The starting design is a 70-residue minibinder that the prediction cannot place with any confidence on its target, a bacterial DUF5615 family PIN-like protein. All structures and outcomes here are computed, with no affinity measured.

Target: MTLLVDMNLPPTFASALESAGFSAVHWSDVGAPTADDFEILAWARQHGRVLITHDLDFSAILAASGDDAPSVVQLRAQDMLAPQLLQIVRMALTQHAAQIRRGALLSINEAGTRVRVLPLNR

Starting binder: MSALEKLRKRGYRVYKELLGYYARDEETRTSYIKLSGDVSQEKALEELYEFIKKEGPKRSKNLPKLKGEI

The predicted pose of the binder on its target:
């Protein structure tokens, strides 16, 4: 699977995901830093990438659009610099790969993961 | 009442995976997963139930309410 890391996460998070065996790019390498959430989501859908973000607003956009892609992984951890966060994300991406390929919204924190199948509007 | 029974009363189907347990709500097509360490099944399910209480919809079996995420 191929990943897009949003501007609200550091580029080093994309590098860490690549070191863990994923194909990842940071938004700063592909688009304008002033792009809004609609543009970032549309780009991810167009390029078949899973969006990794700290932003909670993407779920509302997905629910309103009724789209079944892109899959979005929302990171809701308090400490975004913790090494355990990368491991939690890596394991969640691996464990739920089939659902993510079909279209899913994941919300991940230190306590656990919530997975919702796209589209959300049903 | 056990954590498993509490989860089932809330309408969840509970499954074991390699890395822990998950509870699936078929009505909302939502799954909740808690990655547990090397703990008993009972402890892992208690942790999953507590996660669901925080993150999932606040509903009873008789109320089709879904308080999804923000």
């Amino acid at each position: 699977m191929t990943l897009l890391v949003d501007m609200n996460l550091p580029p080093t998070f994309a590098s860490a995901l690549e070191s863990a065996g994923f194909s990842a790019v940071h938004w700063s390498d592909v688009g304008a830093p002033t792009a809004d959430d609609f543009e970032i989501l549309a780009w991810a859908r167009q390029h078949g990438r899973v969006l990794i973000t700290h932003d909670l607003d993407f779920s509302a956009i997905l629910a309103a659009s009724g789209d079944d892609a892109p899959s979005v992984v929302q990171l809701r951890a308090q400490d975004m610099l913790a090494p355990q966060l990368l491991q939690i994300v890596r394991m969640a991406l691996t464990q739920h790969a089939a659902q993510i390929r079909r279209g899913a919204l994941l919300s991940i924190n230190e306590a656990g993961t919530r997975v919702r199948v796209l589209p959300l509007n049903r | 009442m056990s954590a498993l029974e509490k989860l089932r009363k809330r309408g969840y189907r509970v499954y074991k995976e390699l890395l822990g347990y998950y509870a699936r709500d078929e009505e909302t097509r939502t799954s909740y997963i808690k990655l547990s360490g090397d703990v008993s099944q009972e402890k892992a399910l208690e942790e999953l139930y507590e996660f669901i209480k925080k993150e999932g919809p606040k509903r009873s079996k008789n109320l089709p309410k879904l308080k999804g995420e923000i």

Each candidate mutates the current lead, initially this design, and is compared with it.

What does S31->T/I33->S/L35->F do in the binder's third strand?

Prediction: The candidate ranks far better and becomes the current lead. T31 and S33 make backbone hydrogen bonds with target V115 and T113, pairing strand with strand. S33 also hydrogen-bonds to target H96, and F35 rests against target M91. The mutations arrive together, so this result cannot divide the credit.

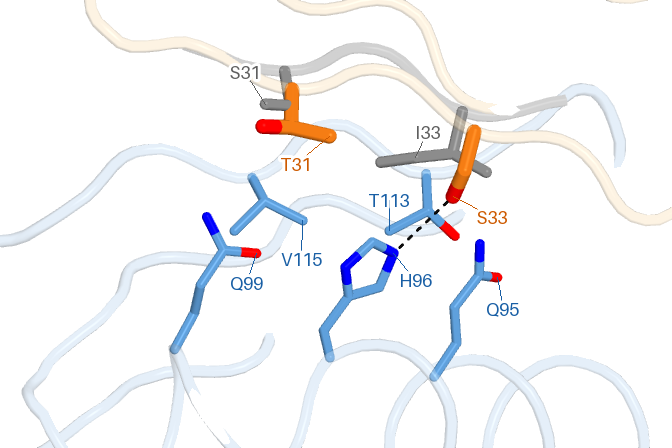
I33->S and S31->T near target Q95, H96, Q99, T113 and V115, with old side chains gray, new ones orange and target residues blue. In every panel, a dashed line is a polar contact in that particular model; a bond that most other predictions lack is treated as absent in the text.

How does S33->Q, a longer polar side chain, fare?

Prediction: It is predicted to bind more weakly. Glutamine keeps the bonds to target H96 and T113, but binder L19 loses target T94, and binder K34 loses its bond to the target's E110 backbone. The extra length may shift how the binder sits.

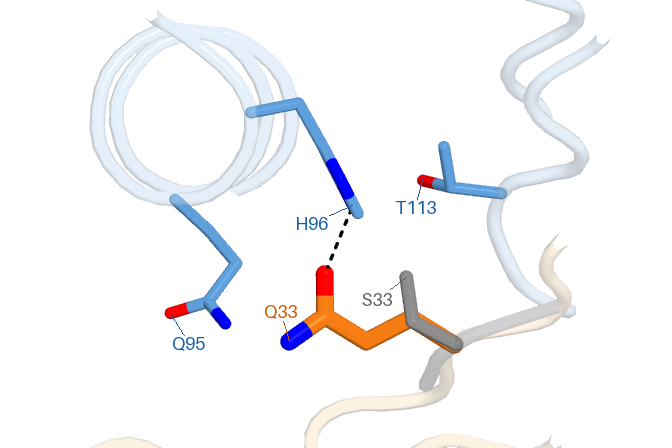
S33->Q with target Q95, H96 and T113.

What happens when S33->A removes the hydroxyl?

Prediction: Predicted binding is reduced. The backbone bond to target T113 survives, but alanine cannot hydrogen-bond to target H96, and binder L19 slips off target T94 and Q95. Small size alone seems insufficient here.

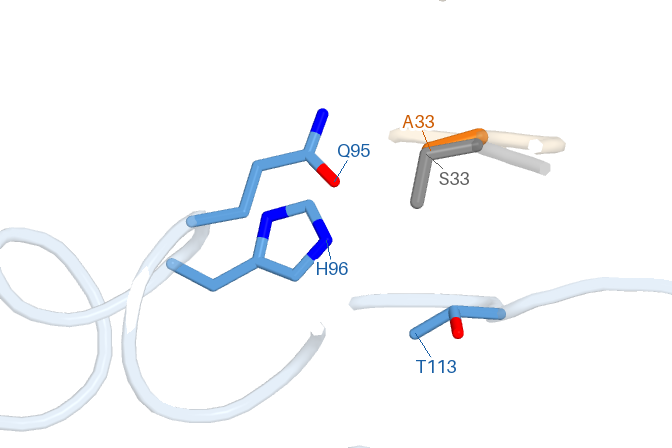
S33->A with target Q95, H96 and T113.

What about S33->I, which restores the starting residue?

Prediction: The candidate ranks far worse and has no reliable placement. This isolates serine as important to the first gain. A branched, nonpolar side chain probably fits poorly beside target H96.

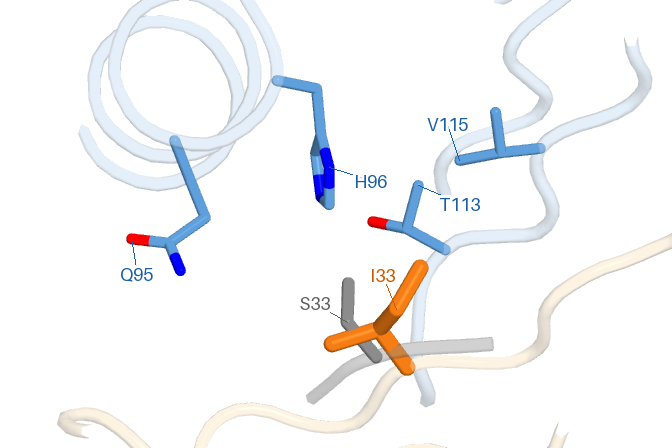
S33->I with target Q95, H96, T113 and V115.

How does L19->S/Y32->H, in a loop and the third strand, compare?

Prediction: Predicted binding is essentially unchanged, and the lead stays. Leucine lay against target M91, T94 and Q95, whereas serine only grazes M91 and Q95. Histidine keeps tyrosine's contact with target R114. A new hydrogen bond from binder T31 to target Q99 may offset the losses, which include the salt bridge from binder E55 to target R76.

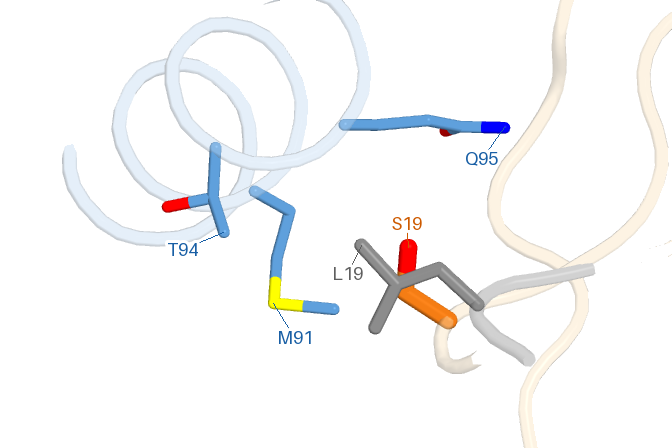
L19->S with target M91, T94 and Q95.

What does a large ring do in S33->W?

Prediction: The mutation is predicted to destabilize the complex. Tryptophan lies against target A92, Q95 and H96, but the hydrogen bond to H96 goes, as does binder L19's hold on target T94 and Q95. Added bulk apparently does not replace a small polar group here.

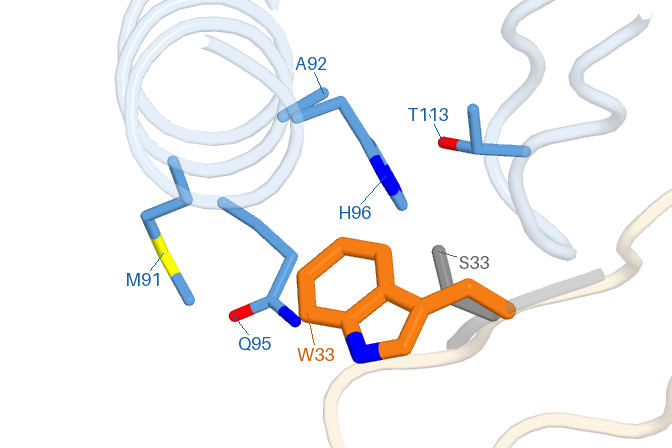
S33->W with target M91, A92, Q95, H96 and T113.

What comes of adding a hydroxyl with F35->Y?

Prediction: The candidate ranks about the same, and phenylalanine stays. Either ring meets target M91, whose flexible, nonpolar side chain suits an aromatic partner. The hydroxyl adds no evident benefit.

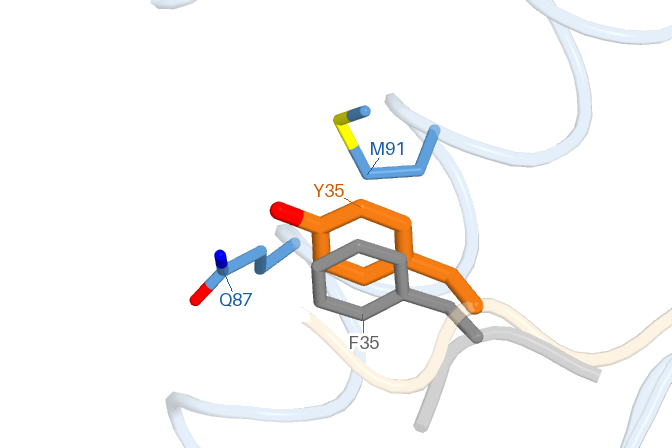
F35->Y with target Q87 and M91.

How does K34->L/F35->W/E55->K fare?

Prediction: It ranks far worse, and the model cannot settle on a pose. In the lead, K34 hydrogen-bonds to the backbone of target E110 and A111, F35 touches target M91, and E55 pairs with target R76. Leucine has no side-chain donor, tryptophan needs more room, and K55 would face a like charge. Any of these could contribute.

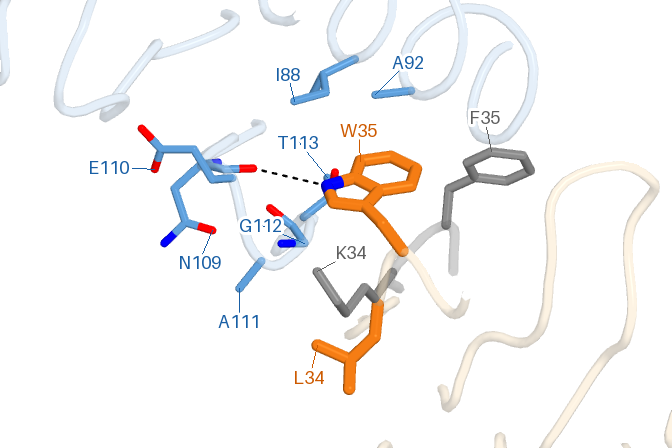
F35->W and K34->L with target I88, A92 and N109 through T113.

What does reversing a third-strand charge with R29->D do?

Prediction: The candidate is predicted to bind more tightly and becomes the current lead. Both residues only brush target V115, R116 and V117, so direct contacts do not explain the gain. A negative charge plausibly suits the neighborhood of target R102, R116 and R122.

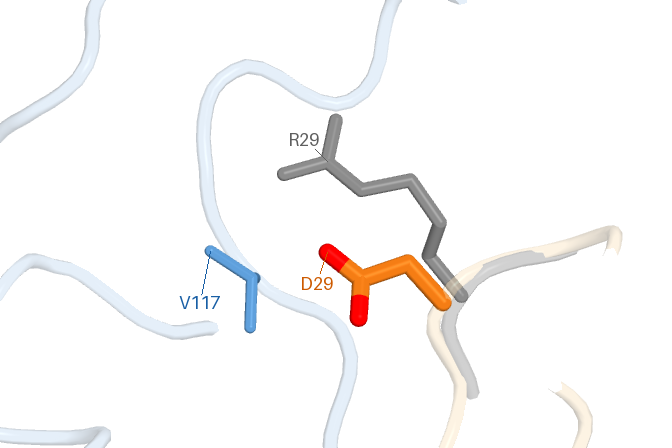
R29->D with target V117.

What follows from L19->W/K34->R?

Prediction: Predicted binding is improved, and both mutations are carried forward. W19 covers target M91 and T94, though not Q95. R34 keeps the bond to the target's A111 backbone but not to E110. Elsewhere, binder D29 gains a salt bridge with target R102 and binder F35 spreads onto target A92 and Q95, while binder S33 loses its bond to target H96. The gain may reflect this wider resettling and cannot be assigned to either mutation.

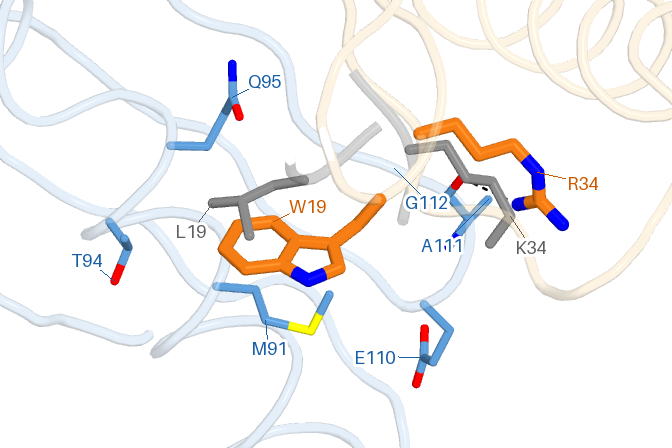
K34->R and L19->W with target M91, T94, Q95, E110, A111 and G112.

What happens when Y32->L replaces a ring with an aliphatic side chain?

Prediction: The candidate ranks worse. Leucine still touches target R114, but binder T30 no longer does, and the salt bridge from binder D29 to target R102 disappears. Tyrosine's broad, flat face may be a better partner for arginine.

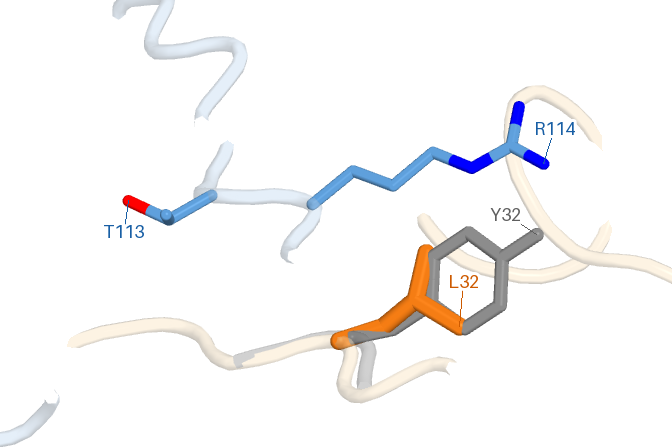
Y32->L with target T113 and R114.

How does D29->T/F51->L/E55->P compare?

Prediction: It ranks far worse, with no dependable binding mode. The mutations remove the charges that paired with target R102 and R76 and shrink the ring lying over target A111, G112 and T113. Proline may also distort the binder's second helix. Their separate effects are unknown.

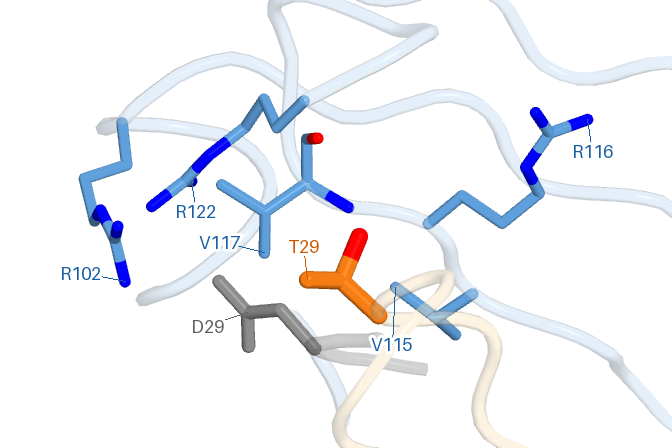
D29->T, with the variant laid onto the earlier design's pose, near target R102, V115, R116, V117 and R122.

What does the polar substitution Y32->Q do?

Prediction: The candidate ranks far worse and cannot be docked with confidence. Tyrosine lay against target R114, and flexible glutamine offers less flat surface there. It may also support the binder's strand less well.

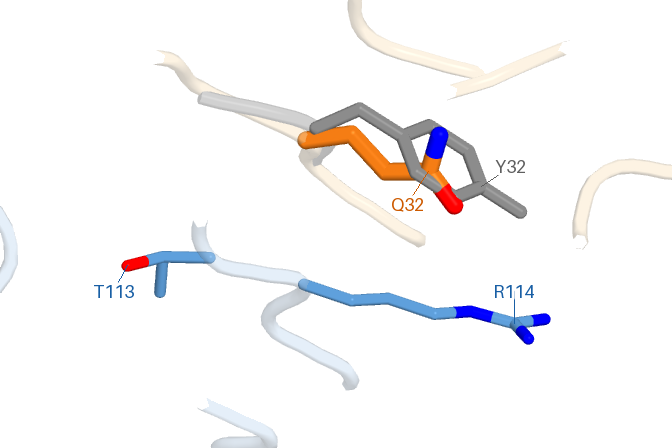
Y32->Q with target T113 and R114.

What about K6->E in the binder's first helix?

Prediction: There is no appreciable change in predicted binding, and K6 stays. Neither residue makes steady contact with the target. Binder D29 and T31 lose their links to target R102 and Q99, suggesting that individual polar contacts can come and go at little cost.

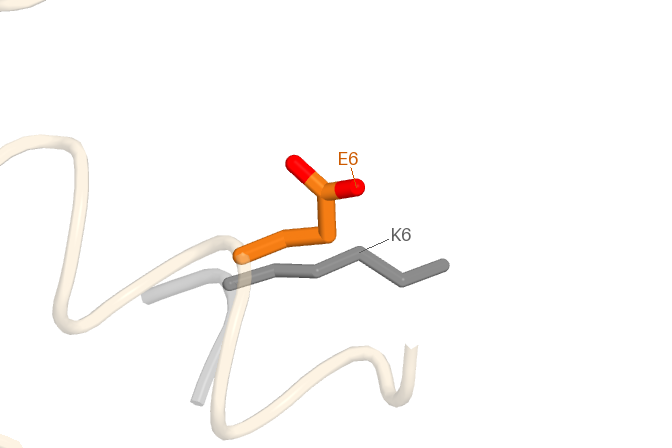
K6->E, with no target residue close enough to draw.

How does E17->I fare in a binder loop?

Prediction: It ranks level with the lead and is not kept. Isoleucine preserves the contact with target Q95 but gives up glutamate's hydrogen bond to it, while binder S33 regains its bond to target H96. This position seems to accept either chemistry.

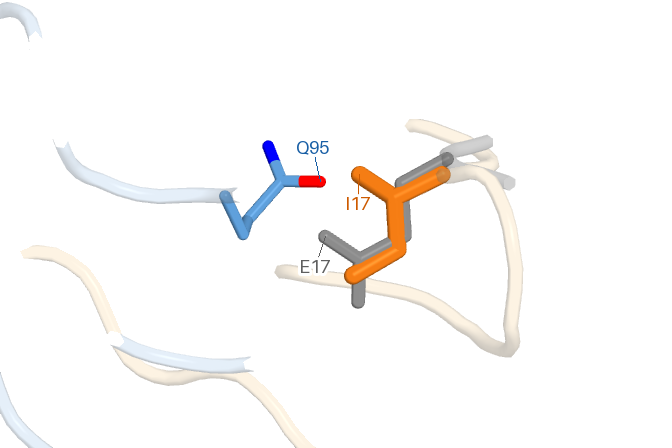
E17->I with target Q95.

What happens when F35->G removes a side chain entirely?

Prediction: The binder is predicted to bind more weakly. Phenylalanine covered target M91, A92 and Q95, while glycine makes no lasting contact. Since tyrosine was tolerated, the ring's coverage of this helix is probably what counts.

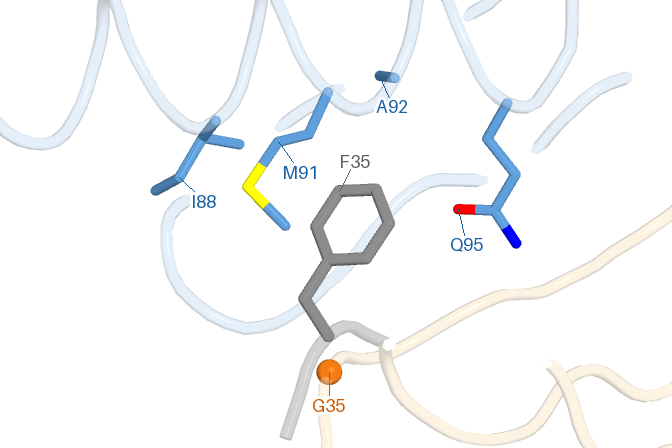
F35->G with target I88, M91, A92 and Q95.

What does Y32->H do on its own?

Prediction: Predicted binding is reduced. Histidine still meets target R114, but binder E55 switches its salt bridge from target R76 to R114, and binder F35 loses target Q95. The smaller ring may be an imperfect substitute. Its earlier neutral result came alongside L19->S and on a different lead.

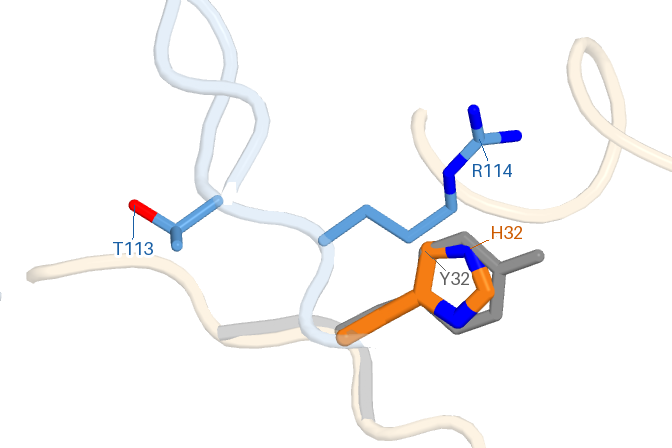
Y32->H with target T113 and R114.

How does T31->L/F35->Y/E55->T compare?

Prediction: The candidate ranks far worse. L31 keeps the backbone bond to target V115 and presses against target H96 and Q99, but loses threonine's hydrogen bond to Q99. Y35 touches target Q87 and M91, leaving A92 and Q95. T55 cannot form the salt bridge with target R76, and binder D29 loses target R102 and V117. F35->Y was neutral on an earlier lead, which casts suspicion on the other mutations without separating them.

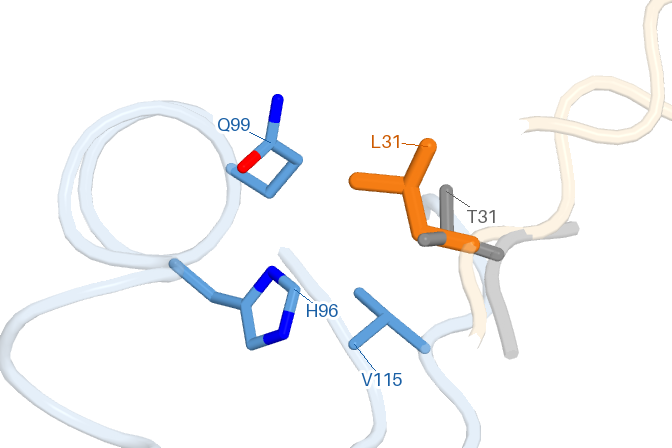
T31->L with target H96, Q99 and V115.

What does Y22->S do in the binder's second strand?

Prediction: The mutation is predicted to stabilize the complex and is kept. Tyrosine only skimmed target Q95, and serine has no steady target contact. However, binder W19 now reaches Q95, and binder S33 hydrogen-bonds to both Q95 and target H96, while binder E17 and F35 give up interactions with Q95. Removing the ring may let the other side chains settle better around that residue.

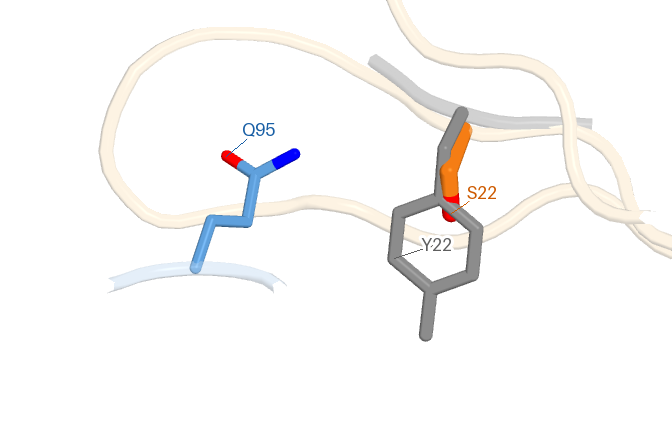
Y22->S with target Q95.

That candidate is the best overall. It carries L19->W/Y22->S/R29->D/S31->T/I33->S/K34->R/L35->F, ranks far better than the start and has a confidently predicted interface.

Final binder: MSALEKLRKRGYRVYKELWGYSARDEETDTTYSRFSGDVSQEKALEELYEFIKKEGPKRSKNLPKLKGEI

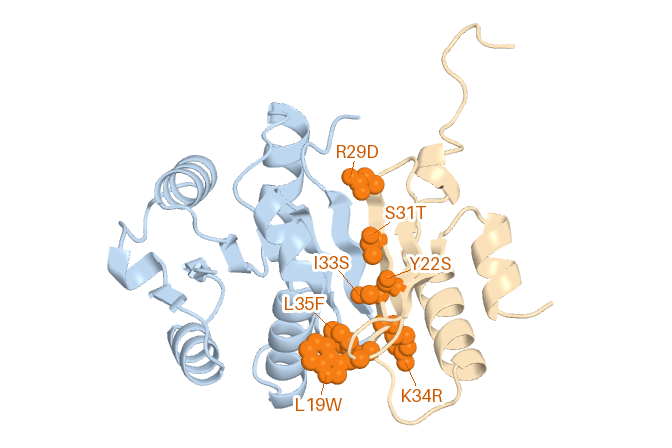
The whole final complex, with the target pale blue, the binder pale orange and side chains that differ from the start as orange spheres.

For this target, the predictions favor a binder strand whose backbone pairs with target T113, V115 and V117 through binder positions 33, 31 and 29. Serine is the clear preference at 33, where it is small and can hydrogen-bond to target Q95 and H96. Threonine at 31 reaches target Q99, though it was never tested alone. Aspartate is favored over arginine at 29, near target R102 and R122, and tyrosine is the best residue tried at 32, against target R114.

Around that strand, the predictions favor an aromatic ring at binder position 35, over target I88, M91 and A92, and a small residue at 22. Binder W19 covers target M91, T94 and Q95, and binder R34 bonds to the target's A111 backbone, but these succeeded only as a pair. Binder F51, over target A111 to T113, and binder E55, paired with target R76, are sensible to keep, although they were only changed in combinations.

The predictions argue against bulk or a nonpolar side chain at binder position 33, replacing tyrosine at 32 and removing the ring at 35. They also caution against judging a design by any single hydrogen bond or salt bridge, since several vanished without a drop in predicted binding.